Q: The target is the SelB C-terminal domain-containing protein from Eubacteriales, possibly only one domain of it. Target sequence: AKVLESMIGNKVEKLDDLYIMDKDIYENAKNILINYIKENKEITLGEYRDLIDSSRKNCMIILENFDRNKITKRVENKRILF
The binder is a nanobody, numbered straight along its chain. Starting sequence: QVQLQESGGGLVQAGGSLRLSCAASEHTPGIYIMGWFRQAPGKEREFVAAIKTVSGSTYYADSVKGRFTISRDNAKRTQYLQMSSLKPEDTAVYYCAAARTVRGGSLGSGYDYWGQGTQVTVSS

Predicted complex (target, then binder):
Amino acid sequence: AKVLESMIGNKVEKLDDLYIMDKDIYENAKNILINYIKENKEITLGEYRDLIDSSRKNCMIILENFDRNKITKRVENKRILF
Amino acid sequence: QVQLQESGGGLVQAGGSLRLSCAASEHTPGIYIMGWFRQAPGKEREFVAAIKTVSGSTYYADSVKGRFTISRDNAKRTQYLQMSSLKPEDTAVYYCAAARTVRGGSLGSGYDYWGQGTQVTVSS
Repeated sequence: AKVLESMIGNKVEKLDDLYIMDKDIYENAKNILINYIKENKEITLGEYRDLIDSSRKNCMIILENFDRNKITKRVENKRILF
Repeated sequence: QVQLQESGGGLVQAGGSLRLSCAASEHTPGIYIMGWFRQAPGKEREFVAAIKTVSGSTYYADSVKGRFTISRDNAKRTQYLQMSSLKPEDTAVYYCAAARTVRGGSLGSGYDYWGQGTQVTVSS
């Protein structure tokens, strides 16, 4: 617990109350999405799952984090860059 | 421009082991997959192994399953290919590759960046 708290912001990214992610992996997941949307205008959850090869639940948590951080906007079943 | 640099190739006896490394010359955000390929003289380049950068999922050609292991150090942005139980048929130039541009396709295609290759020679 003490080590985890000191690592937040430096080594890990806290996505919500129950989910954290390696900071380097988080940044790469973000840049993969940004590159995709720049080329394709939008992204769906299914497309993002295929890109990063992760579960539906994990992808939703990550994408909701990007929405909260104003990286993306949700439009129906798709996301675009904020 | 990103350049990938392989290292660790060389001459080894059959049954031996080698570890190849691949590092990027500069920071390249958004790489979603890294791969290893090989090309023997007179043959087409063939897929060996790949790793997804976010999930860490690994994939292998049938010819190397159980003998080769791909891994990645996310902090160093370096990938490795551990080769064990080497056979003369593994003799080839080994190339590191990476993809940033999404192009619908298999694990064996669509890579944007390539290294210059490192020679692996397995003697009997």
Where do the two meet?

A: On the target, the site is mostly helical: Ile25 to Glu39, with gaps, and Asp50 to Ile52, plus Ile8 and Asp53 in loops. It offers greasy patches (Ile25, Ile32, Leu51, Ile52), polar asparagines (Asn28, Asn31, Asn35) and acids (Glu39, Asp50, Asp53). The binder reaches it with all three CDRs. The structures and binding effects discussed here are model predictions, not experimental findings.

Q: Relative to the parent sequence, which is the starting design for now, would G30S, S55R and R100Q together be expected to raise or lower binding to the target?

A: Lower it, most likely, so the parent sequence stands. In the parent, the backbone of Gly30 in CDR1 hydrogen-bonds to the target's Asn28, Ser55 in CDR2 packs against Asp53, and Arg100 in CDR3 only grazes Asn35. The variant's pose is too uncertain to show what replaces these contacts, and the three substitutions can't be separated here.

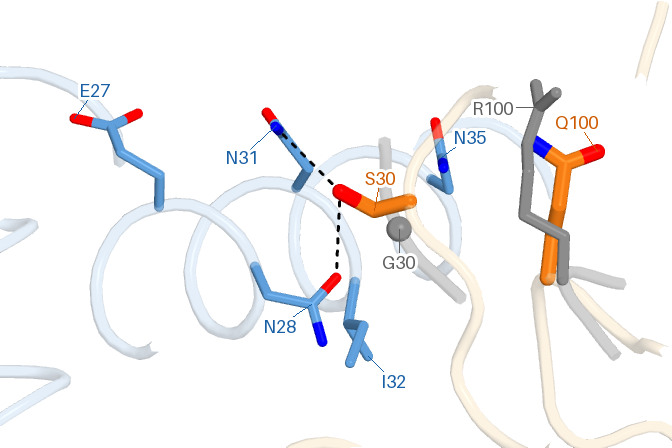
Close-up of G30S and R100Q near the target's Asn28, Asn31 and Asn35, with the old side chains gray, the new ones orange and the target's residues blue. Here and below, any dashes link polar atoms that lie close in one sampled model; the text follows the consensus of the predictions, so the two can differ.

Q: Does G30S alone make this binder a better binder?

A: No, a worse one, by prediction, and it isn't kept. Gly30 meets the target's Asn28 through its backbone, which serine also has, so the contact itself doesn't explain the loss. The model places the serine variant too loosely to say more.

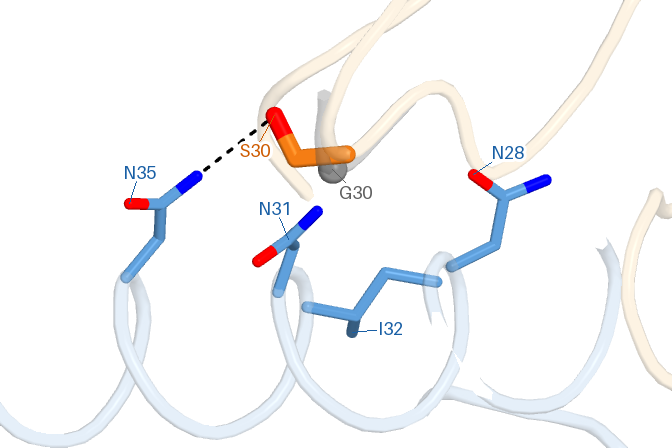
Close-up of G30S beside the target's Asn28, Asn31, Ile32 and Asn35.

Q: What's the verdict on R100S?

A: Unfavourable, with much weaker binding predicted; the parent sequence is unchanged. Arg100 has only a marginal contact with the target's Asn35. Serine is shorter and uncharged, but so slight a contact doesn't account for so large a drop, and the variant has no reliable pose to consult.

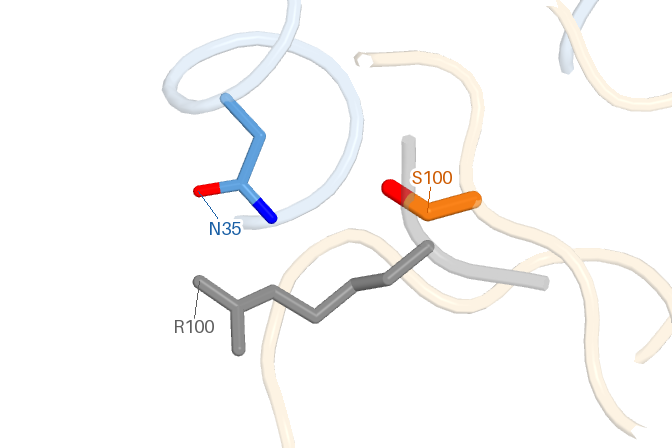
Close-up of R100S, laid onto the earlier design's pose, with the target's Asn35.

Q: Relative to the parent sequence, would I31N be expected to raise or lower binding?

A: Lower it, most likely, so it is set aside. Ile31 sits in CDR1, and its backbone hydrogen-bonds to the target's Asn28. Asparagine swaps a greasy side chain for a polar one, which may be the cost. That is only an inference, because the recorded contact belongs to the backbone and the new arrangement is unclear.

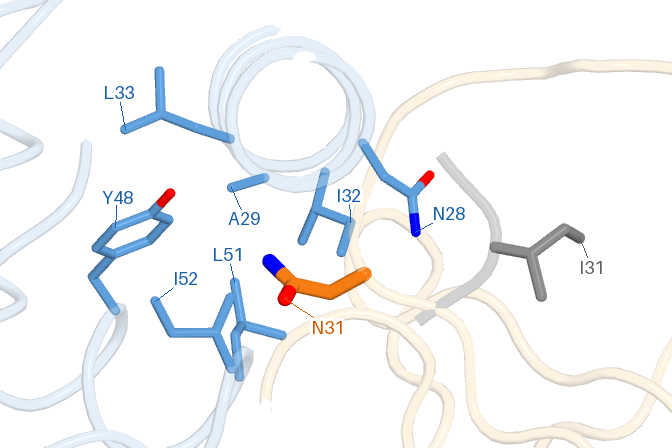
Close-up of I31N, laid onto the earlier design's pose, with nearby target residues including Asn28, Ile32 and Leu51.

Q: Does R100Y make this binder a better binder?

A: No, a worse one is predicted, and the parent sequence stays. Tyrosine brings an aromatic ring to a CDR3 position where arginine only skims the target's Asn35. Nothing in the contacts says why the ring fails to help, and its placement can't be trusted.

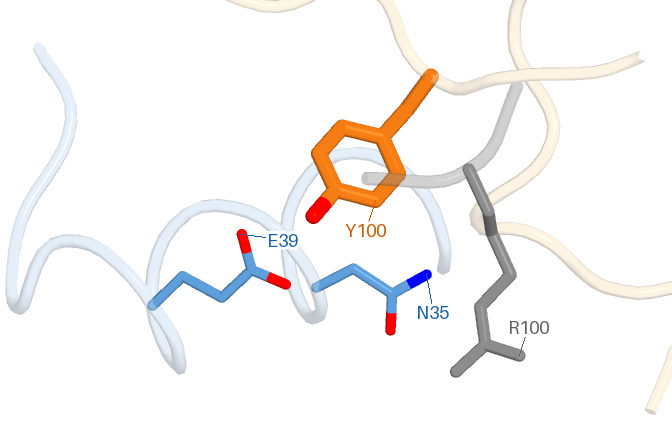
Close-up of R100Y, laid onto the earlier design's pose, with the target's Asn35 and Glu39.

Q: What's the verdict on S55D?

A: Unfavourable, with binding predicted to be far weaker; it is not carried forward. Ser55 in CDR2 packs against the target's Asp53. Aspartate puts a negative charge next to another negative charge, so repulsion is a likely reason, though the variant's own contacts can't be read with confidence.

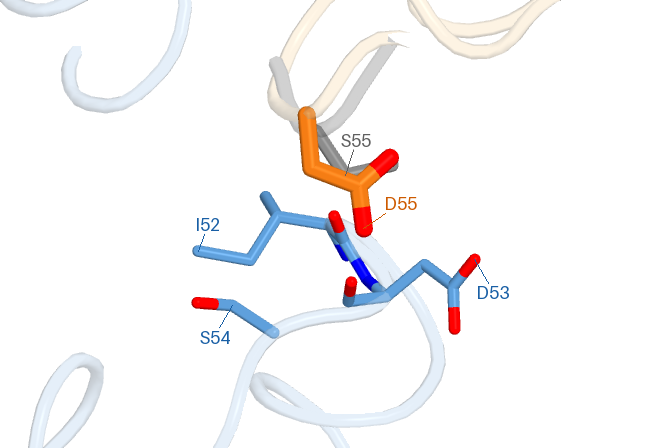
Close-up of S55D, laid onto the earlier design's pose, with the target's Ile52, Asp53 and Ser54.

Q: Relative to the parent sequence, would S55G be expected to raise or lower binding?

A: Lower it, most likely, and by a lot, so Ser55 remains. Glycine has no side chain to offer the target's Asp53, where serine supplies a small polar one. Losing that group probably contributes, but no dependable pose exists to confirm it.

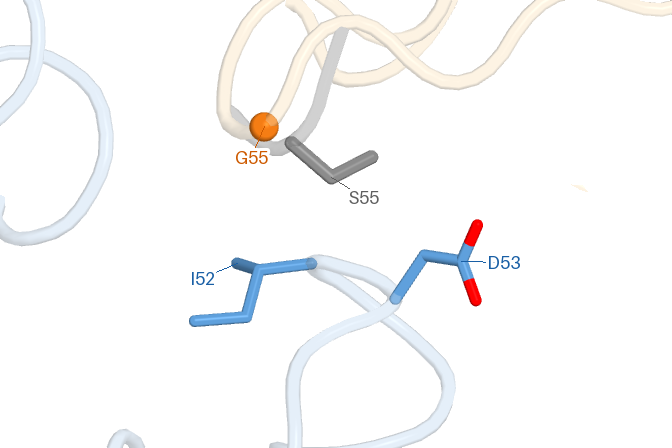
Close-up of S55G, laid onto the earlier design's pose, with the target's Ile52 and Asp53.

Q: Does P29S make this binder a better binder?

A: Yes, it is predicted to, and the variant becomes the new parent sequence. Pro29 in CDR1 packs against the target's Asn31. Ser29 touches Asn28, Asn31 and Asn35 only lightly, while Arg100 now packs against Asn35. A small polar side chain plausibly suits this cluster of asparagines better than proline does.

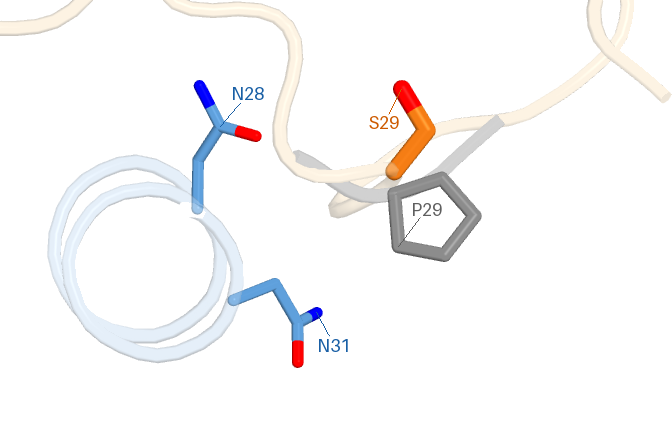
Close-up of P29S beside the target's Asn28 and Asn31.

Q: What's the verdict on Y32S, T53N and T101I, made together on that new parent?

A: Unfavourable, with much weaker binding predicted; the parent sequence holds. Tyr32 in CDR1 packs against the target's Ile32, Thr53 in CDR2 hydrogen-bonds to Asn28, and Thr101 in CDR3 lightly touches Glu39. Replacing the tyrosine removes an aromatic ring from a greasy contact, a plausible part of the loss, but the trio can't be untangled.

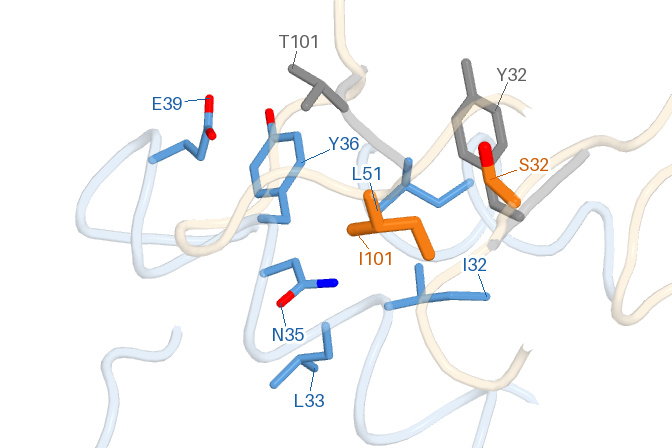
Close-up of T101I and Y32S, laid onto the earlier design's pose, with target residues including Ile32, Glu39 and Leu51.

Q: Relative to the parent sequence, would S29Y be expected to raise or lower binding?

A: Lower it, most likely, and heavily, so Ser29 stays. This serine lies lightly against the target's Asn28, Asn31 and Asn35. Tyrosine is far bulkier, and the space may not accommodate it, though the model can't settle on where the new side chain goes.

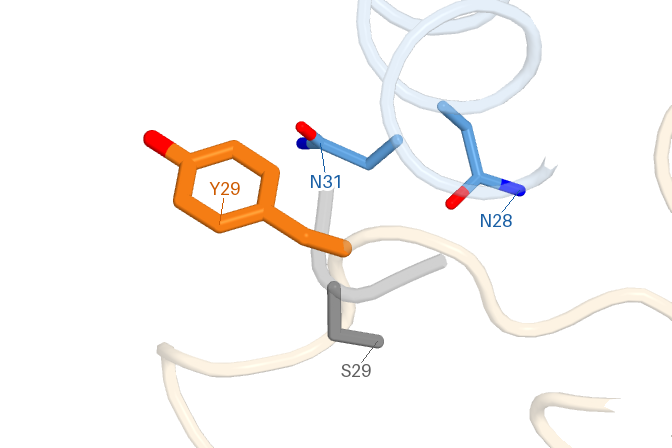
Close-up of S29Y, laid onto the earlier design's pose, with the target's Asn28 and Asn31.

Q: Does the combination of S29T, S57V and R103H make this binder a better binder?

A: No, a far worse one is predicted, and none of the three is kept. Ser57 in CDR2 hydrogen-bonds to the target's Asp53, while Ser29 and Arg103 make only slight contacts, the latter with Asn40. Valine can't hydrogen-bond through its side chain, which may hurt at position 57, but the variant doesn't show how much each substitution matters.

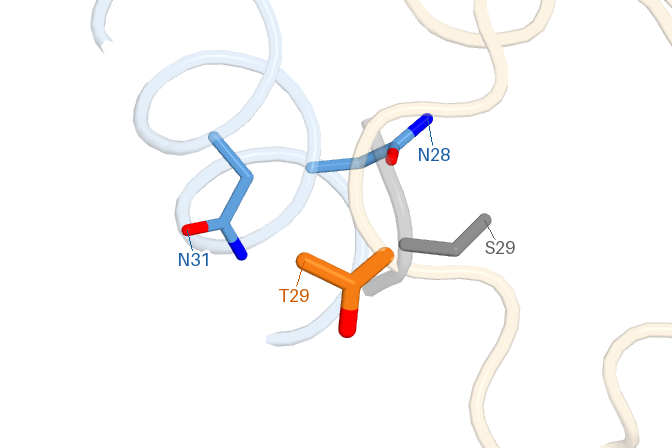
Close-up of S29T beside the target's Asn28 and Asn31.

Q: What's the verdict on K52T?

A: Unfavourable: the predicted loss is large, and the parent sequence keeps its lysine. Lys52 in CDR2 hydrogen-bonds through its side chain to the backbone of the target's Asp50 and packs against Asp53. Threonine is shorter and carries no positive charge, a likely handicap beside these acids. Its own contacts remain unresolved.

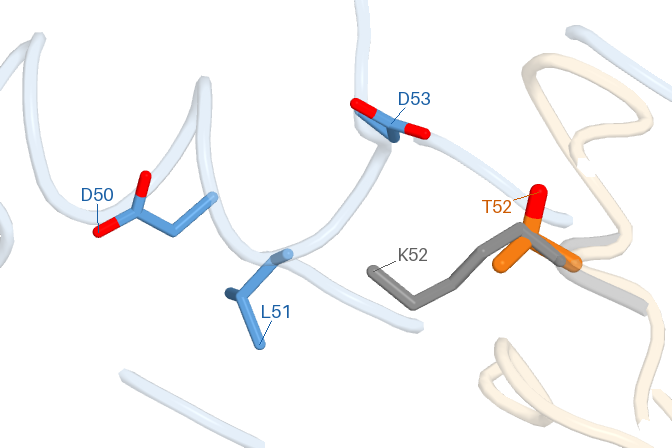
Close-up of K52T, laid onto the earlier design's pose, with the target's Asp50, Leu51 and Asp53.

Q: Relative to the parent sequence, would I31Q be expected to raise or lower binding?

A: Lower it, most likely, by a wide margin, so Ile31 stays. As with I31N, a polar side chain replaces a greasy one, and that may be the trouble. The known contact is again the backbone hydrogen bond to the target's Asn28, which doesn't by itself explain the result.

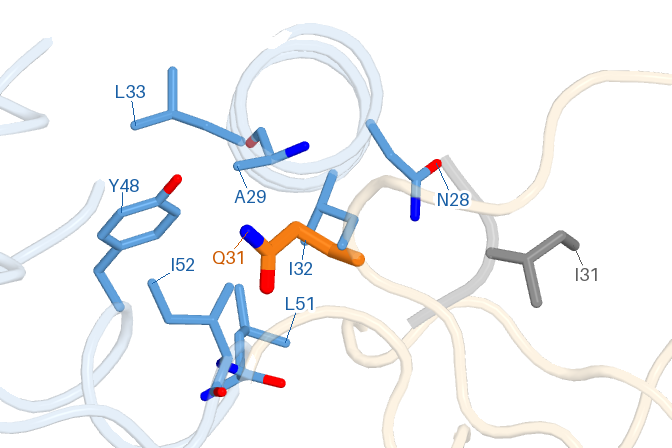
Close-up of I31Q, laid onto the earlier design's pose, with nearby target residues including Asn28, Ile32 and Leu51.

Q: Does the combination of G30S, V54L and S57R make this binder a better binder?

A: Yes, by prediction it does, and all three are carried into the new parent sequence. The backbone of residue 30 now hydrogen-bonds to the target's Asn35 instead of Asn28, while the backbone of Ser29 takes up a bond to Asn28. In CDR2, Val54 packs against Ile25, Ala29 and Ile52; Leu54 keeps those and adds Asn28 and Ile32. Arg57 exchanges serine's hydrogen bond to Asp53 for a salt bridge, and Lys52 gains one with the same residue. Tyr59 loses its hydrogen bond to Asp53, and Ser55 trades bonds to the backbone of Ile52 and Asp53 for another to Asp53. More greasy surface and more positive charge plausibly help, but the credit can't be divided.

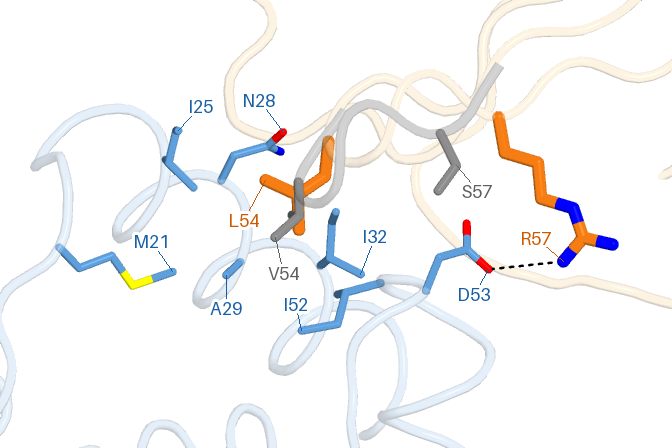
Close-up of V54L and S57R with target residues including Ile25, Ile32, Ile52 and Asp53.

Q: What's the verdict on Y32P?

A: Unfavourable, with far weaker binding predicted, so it is dropped. In this parent, Tyr32 packs against the target's Ile32 and Leu51. Proline lacks the aromatic ring and offers less greasy surface, which is the probable reason. The variant's pose is too doubtful to show what remains.

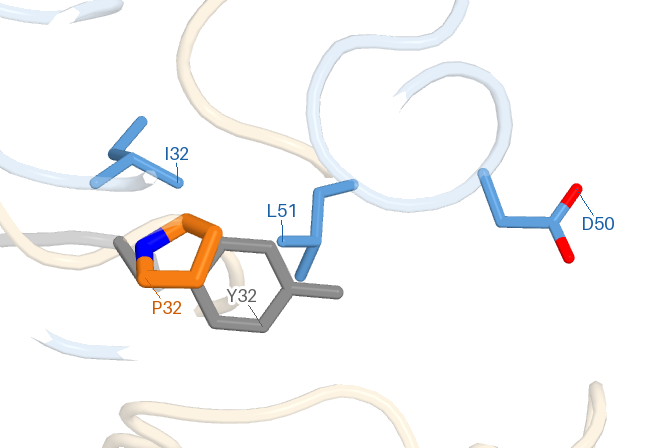
Close-up of Y32P with the target's Ile32, Asp50 and Leu51.

Q: Relative to the parent sequence, would S29P, L54V and R100T together be expected to raise or lower binding?

A: Lower it, most likely, and strongly; the parent sequence is untouched. Ser29 now hydrogen-bonds to the target's Asn28 through its backbone and also to Asn31, and Leu54 has its broad greasy contact. Proline can't offer a side-chain hydrogen bond, and valine is smaller than leucine, so either may contribute. Arg100 barely reaches Asn35, and the role of its replacement can't be judged from this mixture.

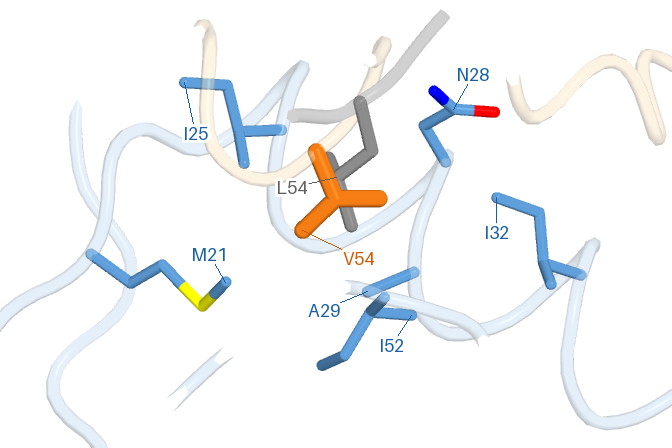
Close-up of L54V with target residues including Ile25, Ala29, Ile32 and Ile52.

Q: Does S29F make this binder a better binder?

A: No, a much worse one is predicted, and Ser29 is retained. Phenylalanine is large and has no polar group to replace serine's among the target's Asn28 and Asn31. Both features probably count against it, although no trustworthy pose shows how it sits.

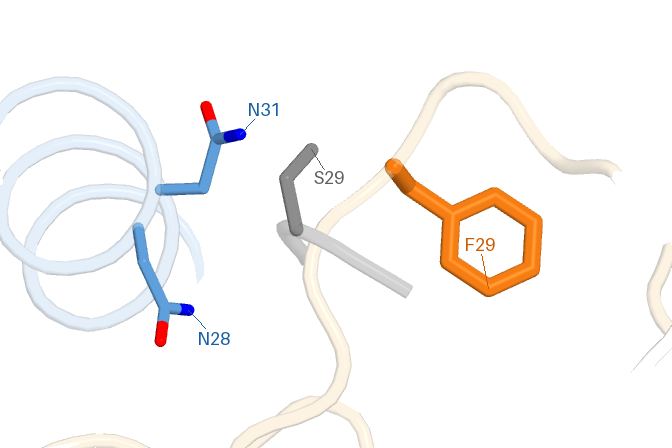
Close-up of S29F, laid onto the earlier design's pose, with the target's Asn28 and Asn31.

Q: What's the verdict on R100T by itself?

A: Favourable: binding is predicted to improve, and the variant becomes the parent sequence. The contacts don't explain why, since Thr100 brushes the target's Asn35 as faintly as Arg100 does. The same substitution sits in the failed combination with S29P and L54V, so that failure needn't be blamed on threonine.

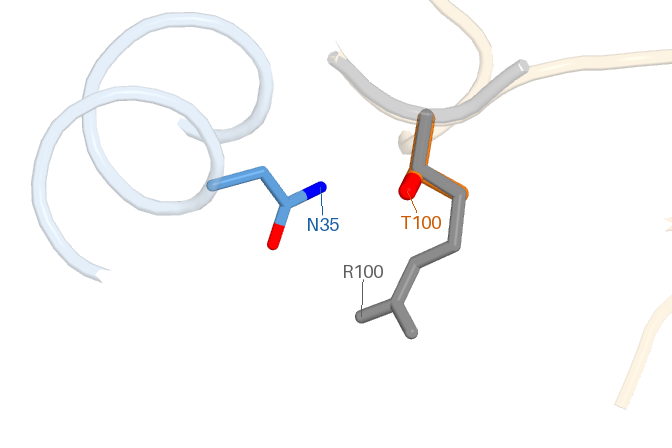
Close-up of R100T beside the target's Asn35.

Q: Relative to the parent sequence, would Y32K be expected to raise or lower binding?

A: Lower it, most likely, and by a large amount, so Tyr32 stays. Lysine puts a charge where an aromatic ring packs against the target's Ile32 and Leu51, a poor match for a greasy surface. Its actual position is not reliably modelled.

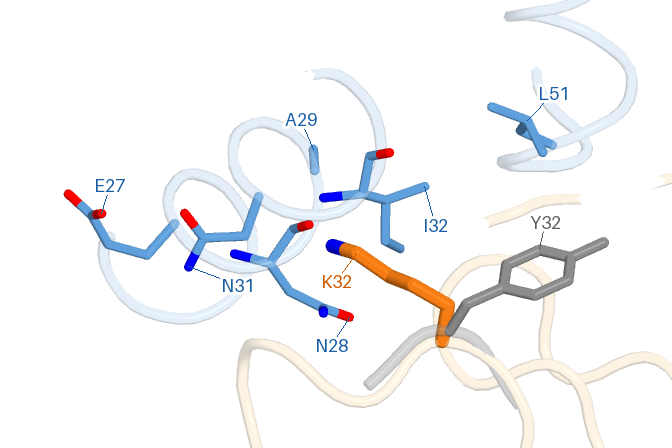
Close-up of Y32K, laid onto the earlier design's pose, with target residues including Ile32 and Leu51.

Q: Which design is the overall best, then?

A: The last parent sequence, which carries P29S, G30S, V54L, S57R and R100T. It is predicted to bind far better than the starting design, with moderate confidence in the modelled interface. Final sequence: QVQLQESGGGLVQAGGSLRLSCAASEHTSSIYIMGWFRQAPGKEREFVAAIKTLSGRTYYADSVKGRFTISRDNAKRTQYLQMSSLKPEDTAVYYCAAATTVRGGSLGSGYDYWGQGTQVTVSS

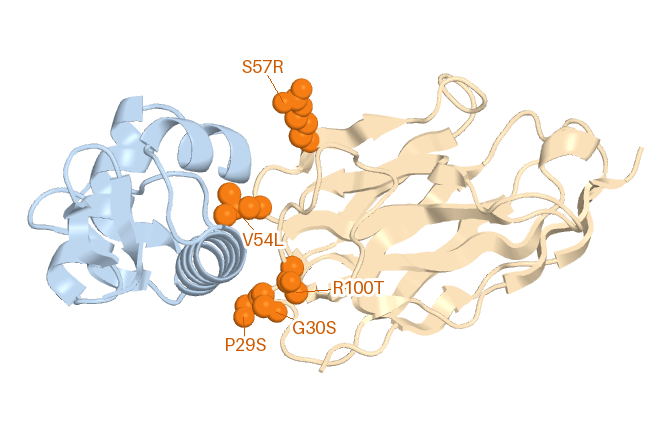
The whole final complex, with the target pale blue, the binder pale orange and the side chains that differ from the start shown as orange spheres.

Q: What does this target want from a binder?

A: The predictions favor three kinds of match. Against the target's greasy patch, they favor an aromatic Tyr32, since proline and lysine both fare far worse there, and a greasy residue at 54. Leucine makes wider contact than valine, though it is only ever tested alongside other substitutions.

Around the target's Asp50 and Asp53, they favor positive charge: Lys52, and probably Arg57, whose benefit is likewise not isolated. Ser55 is best left alone, as aspartate and glycine are both costly. Negative charge is the thing to avoid here.

Facing the target's asparagines, they favor a small serine at 29 over proline, and disfavor bulky tyrosine or phenylalanine. Ile31 is preferred to asparagine or glutamine, while Thr53 keeps a hydrogen bond to Asn28. Position 30 depends on its surroundings: serine does worse alone in the starting design, yet belongs to a winning combination later.

In CDR3, Thr101 packs against the target's Asn35 and Glu39, and Arg103 forms a salt bridge with Glu39; neither is tested alone. At position 100, serine and tyrosine lose in the starting design and threonine wins in a later one, for reasons the contacts don't reveal. A choice there is best retested whenever the rest of the interface changes.